# Substitutions in a minibinder against UPF0102 protein CSA76_04170

The target was UPF0102 protein CSA76_04170, from Spirochaetota.

Target sequence: MELSSAEKGRRGEERASGYLTQKGYRIIEKRFRSGPGEVDIIAKDGESIVFIEVKAWNAFGSEDLEHSVNLRKQRKIKQTASLFLLSHPEFNGCPVRFDLVFLSWRTGKLDHWENAF

Starting binder sequence: SNDDIDDLVNKAIDRVSQMSDKDIKTAVRRLSEALYGIDRLEADDEDDEDGPKLSPEERKELKEWIEELKKALLKLGKELAKEIKRRAQ

All structures and outcomes described here were predicted by computation, and none was measured in an experiment.

Trial 1. The binder substitutions K11Y, in helix 1, and A34L, in helix 2, together ranked lower than the starting design, which served as the first reference. Binder Lys11 had rested against target Ser87, and the backbone of Ala34 had hydrogen-bonded to target Gln79. The variant could not be placed reliably on the target, so its contacts were unknown and the decline could not be assigned to either change.

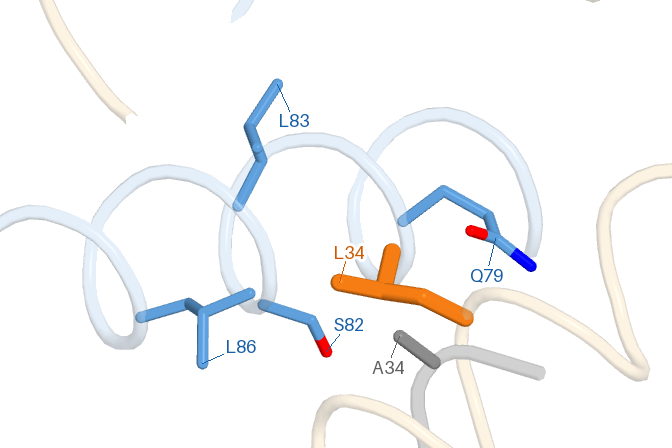
A34L is shown with the old side chain in gray, the new one in orange, and target Gln79, Ser82, Leu83 and Leu86 in blue. In every panel, a dashed line is a polar contact in that particular model; the text counts only contacts that most of the models share.

Trial 2. A34L alone scored below the reference. The leucine kept the backbone hydrogen bond to target Gln79 and added packing against target Gln79, Ser82 and Leu83. Meanwhile binder Trp65, in helix 3, gained contact with target Gly35 but lost it with Gly37 and Lys76. The larger side chain may have shifted the fit around the tryptophan, a reminder that contacts added in one place can carry a cost in another.

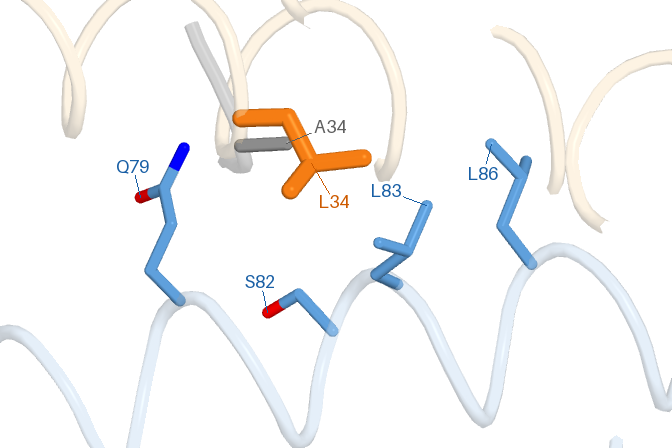
A34L is shown beside target Gln79, Ser82, Leu83 and Leu86.

Trial 3. I5V with G51L outperformed the reference in silico by a wide margin, and both were carried forward in the new reference. In binder helix 1, Val5 only grazed target Ser34 and Leu83, as isoleucine had. In the binder loop between helices 2 and 3, Gly51 had made no lasting contact, whereas Leu51 lay against target Arg72. Binder Leu41 also gained contact with target Lys76, and binder Trp65 with target Gly35, while binder Arg15 lost its hydrogen bond to the backbone of target Ser87. Leucine can cover the aliphatic stem of an arginine and makes a loop less flexible than glycine does, but neither substitution was tested alone, so the gain belonged to the pair.

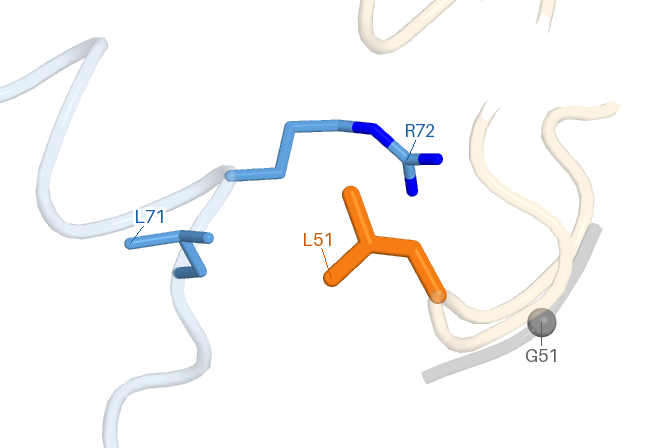
G51L is shown with target Leu71 and Arg72.

Trial 4. Combining V5K and I38M gave a design that ranked far lower than the reference. Binder Val5 had only brushed target Ser34 and Leu83, and Ile38, in helix 2, had been in marginal contact with target Gln79. No dependable binding arrangement emerged for the variant, and such light earlier contacts did not explain so large a drop.

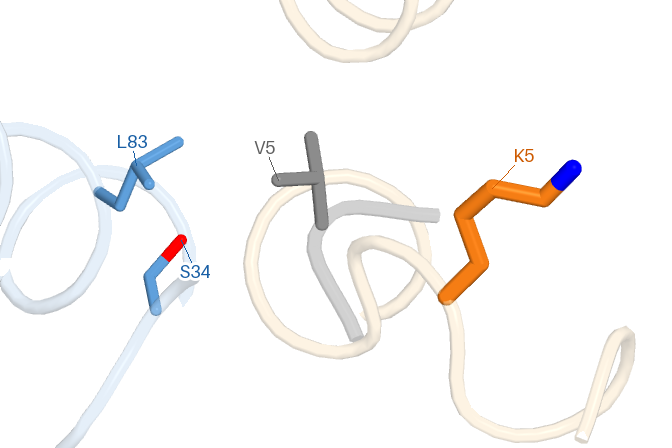
V5K is shown near target Ser34 and Leu83, with the variant laid onto the earlier design's pose.

Trial 5. The pair A27P and L54V scored far below the reference. Ala27, in binder helix 2, had scarcely reached target Leu86, while Leu54, in the binder loop, had leaned on target Arg72. The variant's position on the target was uncertain. Proline lacks the backbone amide hydrogen that a helix uses, and valine has less reach than leucine, so a distorted helix or a looser loop could have contributed.

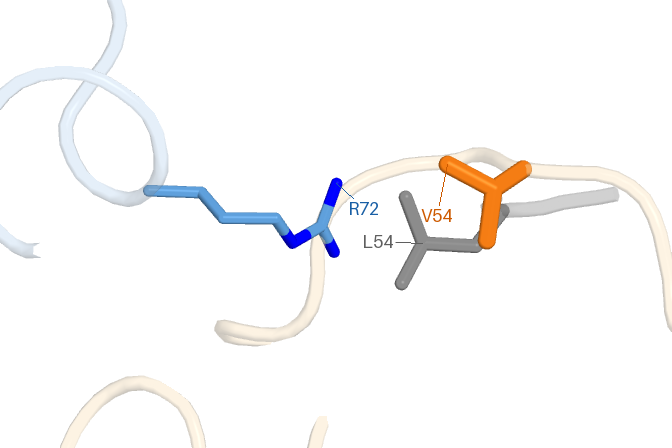
L54V is shown near target Arg72, with the variant superimposed on the earlier design's pose.

Trial 6. With D44E and E61W, the design was expected to be a much weaker binder than the reference. Asp44, in binder helix 2, had packed against target Arg75 and formed a salt bridge with it, and Glu61, in helix 3, had touched target Pro36. The prediction offered no trustworthy complex. Glutamate keeps the charge of aspartate but holds it farther out, and tryptophan adds considerable bulk, so either might have spoiled the fit.

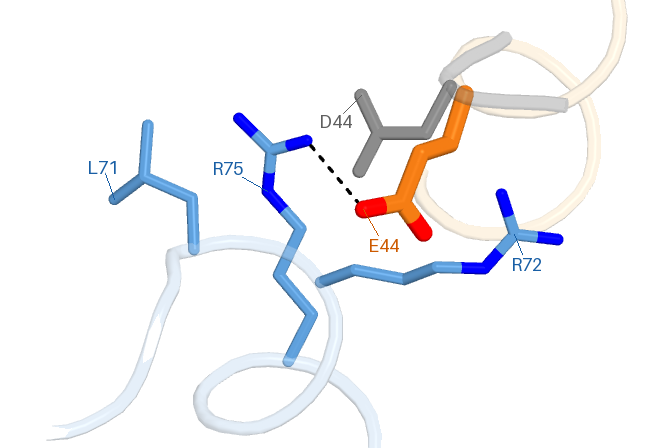
D44E is shown with target Leu71, Arg72 and Arg75.

Trial 7. The single substitution L41Q greatly underperformed the reference in silico. From binder helix 2, Leu41 had nestled against Arg75, Lys76 and Gln79 of the target helix, and with glutamine there the binder could no longer be positioned with confidence. These target residues have charged or polar tips, but their methylene groups can form a nonpolar surface. Leucine probably suited that surface better than an amide did.

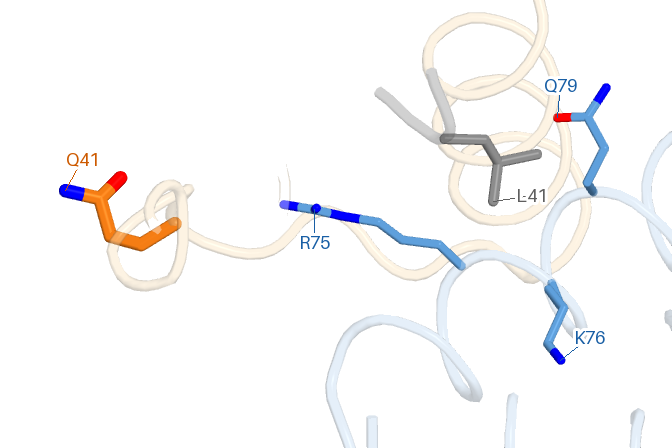
L41Q is shown with target Arg75, Lys76 and Gln79, with the variant laid onto the earlier design's pose.

Trial 8. L62I and G77A, both in binder helix 3, ranked about level with the reference and were not kept. Residue 62 only skimmed target Pro36, whether as leucine or isoleucine, and residue 77 had no persistent target contact in either form. Modest changes at or beyond the edge of the interface appeared to be tolerated here, without offering any advantage.

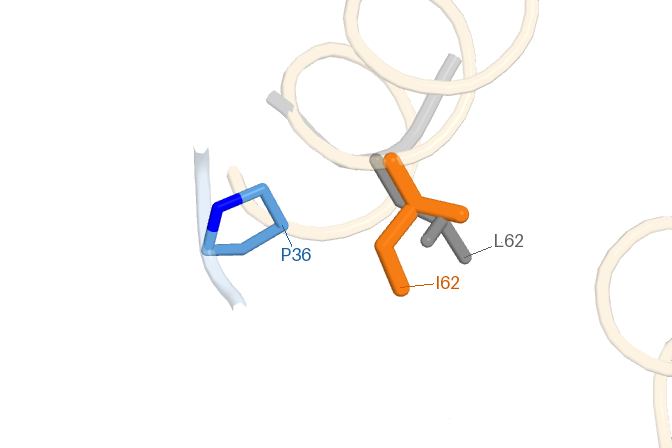
L62I is shown next to target Pro36.

Trial 9. P52W scored far below the reference. In the binder loop, the backbone of Pro52 had hydrogen-bonded to target Arg72, but Trp52 found no steady partner, and its neighbor Leu51 also came away from that arginine. Binder Arg15 regained its hydrogen bond to the backbone of target Ser87 but lost its salt bridge with target Glu90. Proline restricts the backbone, and it plausibly held the loop in a shape that presented both residues to the target.

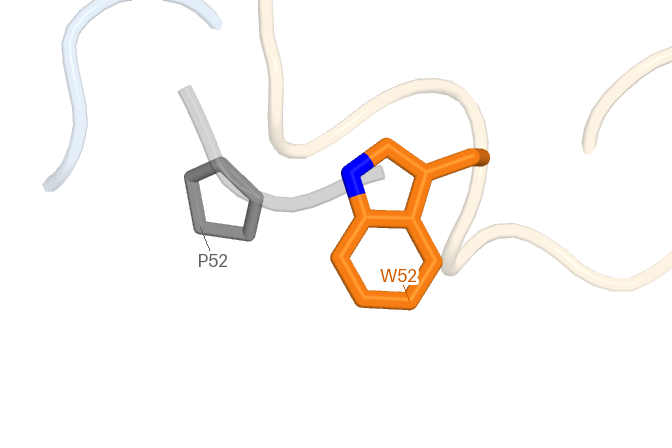
P52W is shown with the old binder laid onto the new pose and no target residue close enough to be drawn.

Trial 10. L69Q, in binder helix 3, ranked higher than the reference and joined I5V and G51L in the new reference. Leu69 had packed against target Gln79 and Leu83, and Gln69 kept both contacts while adding a hydrogen bond to Gln79. Elsewhere, binder Arg15 recovered its hydrogen bond to the backbone of target Ser87, and binder Leu8 lost contact with target Leu83. The same exchange had been costly at position 41. Here the amide found a partner without sacrificing its packing, which probably explained the difference.

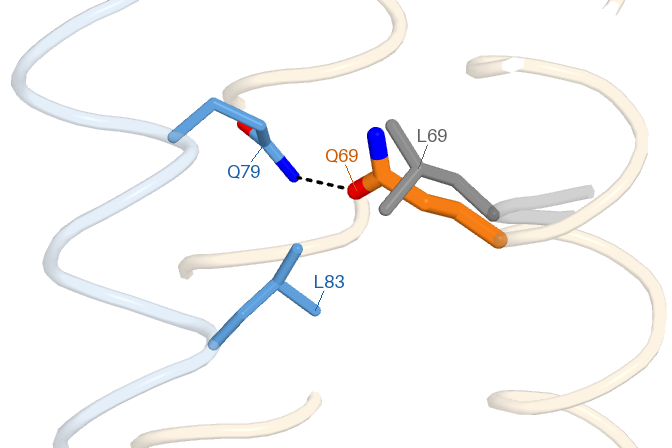
L69Q is shown with target Gln79 and Leu83.

Trial 11. A variant carrying K53P and E57K fell far below the reference in the ranking. Neither Lys53, in the binder loop, nor Glu57, in helix 3, had held a steady target contact. Pro53 just reached target Arg72, and Lys57 stayed clear. The losses lay elsewhere, as binder Lys11, Arg40 and Glu61 stopped packing against target Ser87, Arg75 and Pro36, respectively. An altered loop shape, or a charge reversal near a basic part of the target, might have acted indirectly.

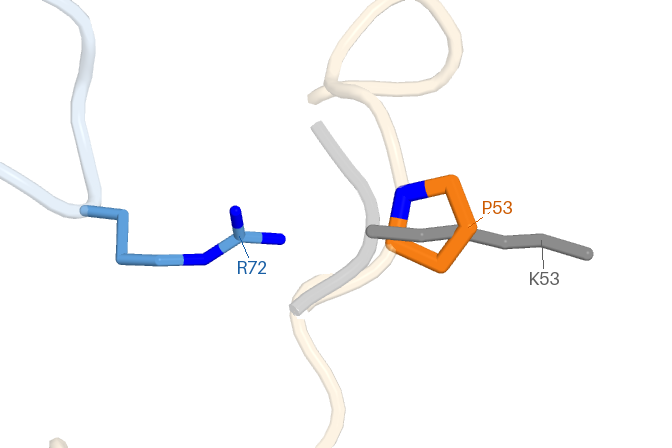
K53P is shown beside target Arg72.

Trial 12. W65F together with Q69L was predicted to make a much weaker binder than the reference. Binder Trp65 had hydrogen-bonded to both the backbone and the side chain of target Ser34, while lying against the target stretch from Ser34 to Gly37 and against Lys76, Gln79 and Leu83. Binder Gln69 had hydrogen-bonded to target Gln79. No reliable placement was found for the variant. Neither new side chain can form hydrogen bonds, and phenylalanine covers less surface than tryptophan, which offered a likely explanation, although W65F was not isolated.

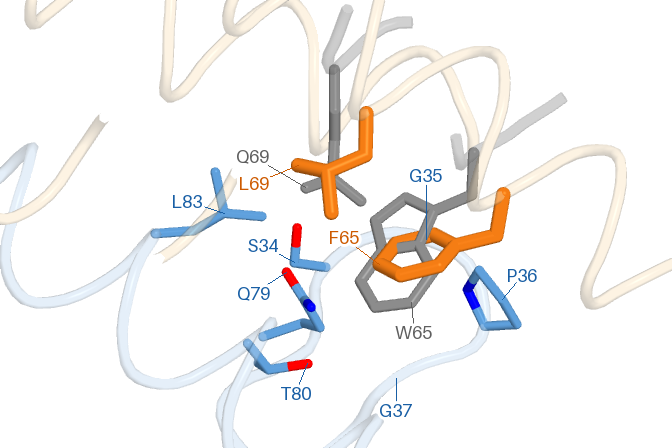
W65F and Q69L are shown with target Ser34 through Gly37, Gln79, Thr80 and Leu83.

Trial 13. D45L paired with Q69L underperformed the reference heavily in silico. Asp45, in binder helix 2, had lightly touched target Arg72, whereas Leu45 made no lasting contact. Binder Leu69 still packed against target Gln79 and Leu83 but lacked the hydrogen bond. Added contacts of binder Leu8 with target Leu83 and binder Asp44 with target Arg72 did not compensate. Undoing trial 10 probably accounted for part of the drop, and removing a negative charge near an arginine may have added to it.

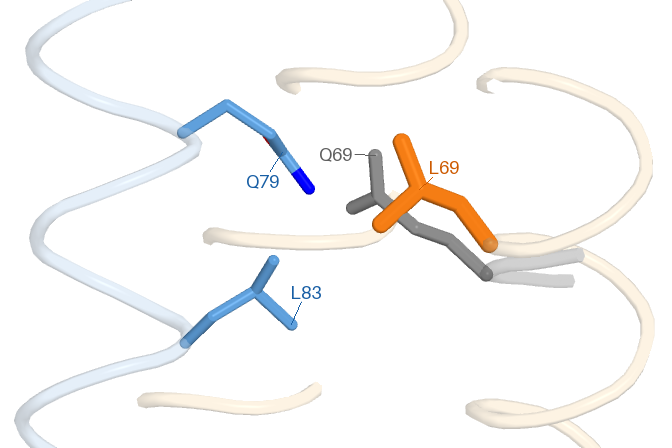
Q69L is shown with target Gln79 and Leu83.

Trial 14. T26S and I38M, both in binder helix 2, ranked far lower than the reference. Ser26 kept the contact that threonine had made with target Asn92. Met38 packed against target Gln79, but the backbone hydrogen bond that Ile38 made to it in the current reference was gone, and binder Trp65 lost its hydrogen bond to the side chain of target Ser34. These lost bonds may have mattered. I38M had also featured in trial 4, but it was never tested alone.

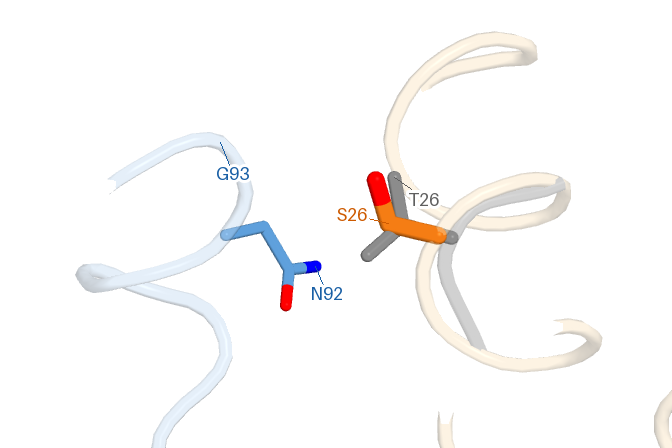
T26S is shown near target Asn92 and Gly93.

Trial 15. The combination of A34T and L41Q scored far below the reference. Binder Ala34 had supplied a backbone hydrogen bond to target Gln79, and binder Leu41 had covered target Arg75, Lys76 and Gln79. The new complex was too uncertain for its contacts to be read. Because L41Q had caused a large decline by itself, the result said little about threonine at position 34.

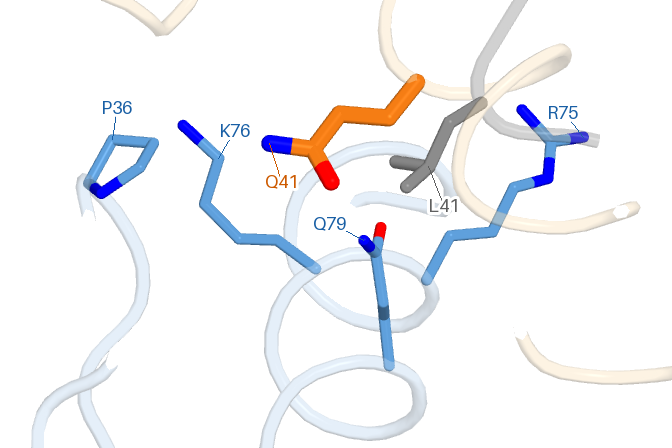
L41Q is shown with target Pro36, Arg75, Lys76 and Gln79.

Trial 16. T26V scored about the same as the reference and was not carried forward. In binder helix 2, valine sat against target Asn92 just as threonine had. The two side chains have nearly the same branched shape, with a methyl replacing the hydroxyl, so the hydroxyl seemed to contribute little at this position.

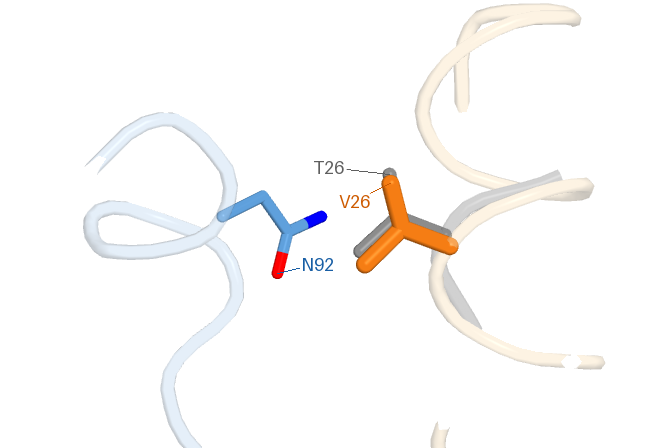
T26V is shown beside target Asn92.

Trial 17. L8I, in binder helix 1, left the ranking essentially unchanged, and the reference was retained. Leu8 had contacted target Phe32 and Ser87, whereas Ile8 contacted target Phe32 and Leu83. Both isomers kept a hydrophobic side chain on the aromatic residue, and exchanging one neighboring contact for another appeared to be an even trade.

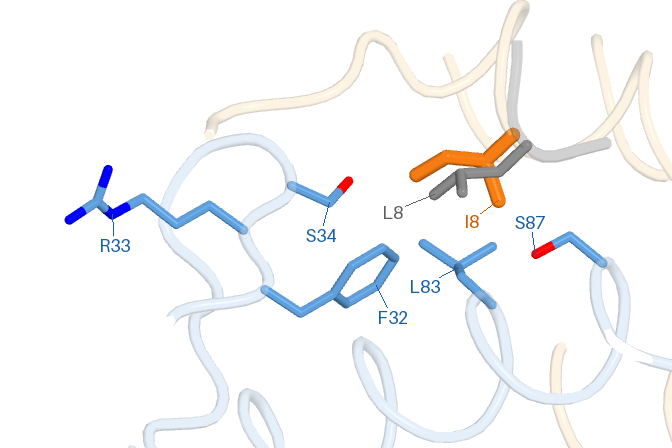
L8I is shown with target Phe32, Arg33, Ser34, Leu83 and Ser87.

Trial 18. With T26H and L41Q, the variant was expected to bind far more weakly than the reference. Binder His26 preserved the contact with target Asn92. Binder Gln41, however, only grazed target Lys76 and Gln79 and no longer reached Arg75, where leucine had packed against each of them. This supported the inference from trial 7 that the site favored a nonpolar side chain, though an added cost from histidine could not be excluded.

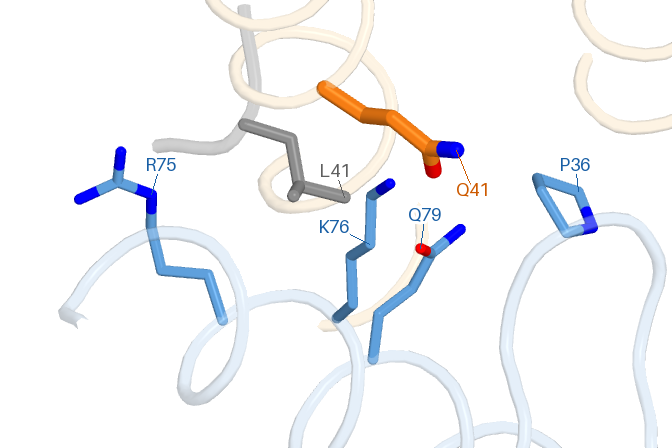
L41Q is shown near target Pro36, Arg75, Lys76 and Gln79.

The best design overall was the reference established in trial 10. It carried I5V, G51L and L69Q, ranked far higher than the starting design, and had a confidently predicted interface.

Final binder sequence: SNDDVDDLVNKAIDRVSQMSDKDIKTAVRRLSEALYGIDRLEADDEDDEDLPKLSPEERKELKEWIEEQKKALLKLGKELAKEIKRRAQ

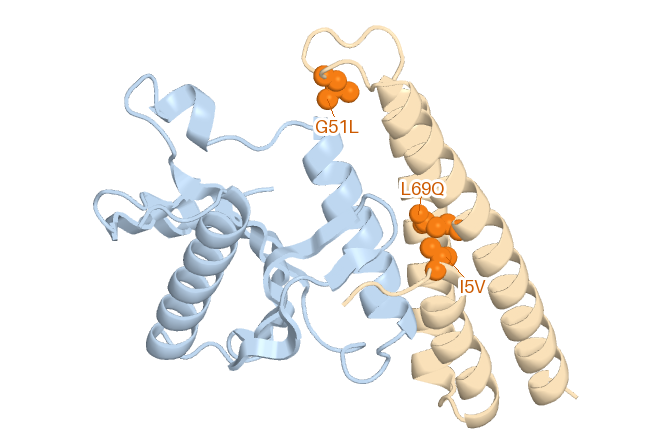
The whole final complex is shown with the target in pale blue, the binder in pale orange, and the side chains that differ from the start as orange spheres.

Against this target, the predictions favored a binder that combined nonpolar packing with well-placed polar groups along the target helix from Leu71 to Ser87. They preferred leucine to glutamine at binder position 41, against target Arg75, Lys76 and Gln79, but glutamine to leucine at position 69, where it could hydrogen-bond to target Gln79. In the binder loop, they favored proline at 52, with leucines at 51 and 54 lying on target Arg72. The best design also kept binder Trp65, a large aromatic hydrogen-bond donor spanning target Ser34 and the helix, and binder Asp44, an acidic partner for target Arg75. Support for positions 44, 51, 54 and 65 came only from contacts and paired substitutions.

The margins appeared more forgiving. Leucine or isoleucine served at binder position 8, against target Phe32, and threonine or valine at 26, against target Asn92. The predictions most clearly disfavored the polar L41Q and the bulky P52W and, less strongly, A34L. Paired substitutions also suggested caution with new prolines at binder positions 27 and 53, methionine at 38, a smaller ring at 65, and the removal of acidic residues at 45 and 57.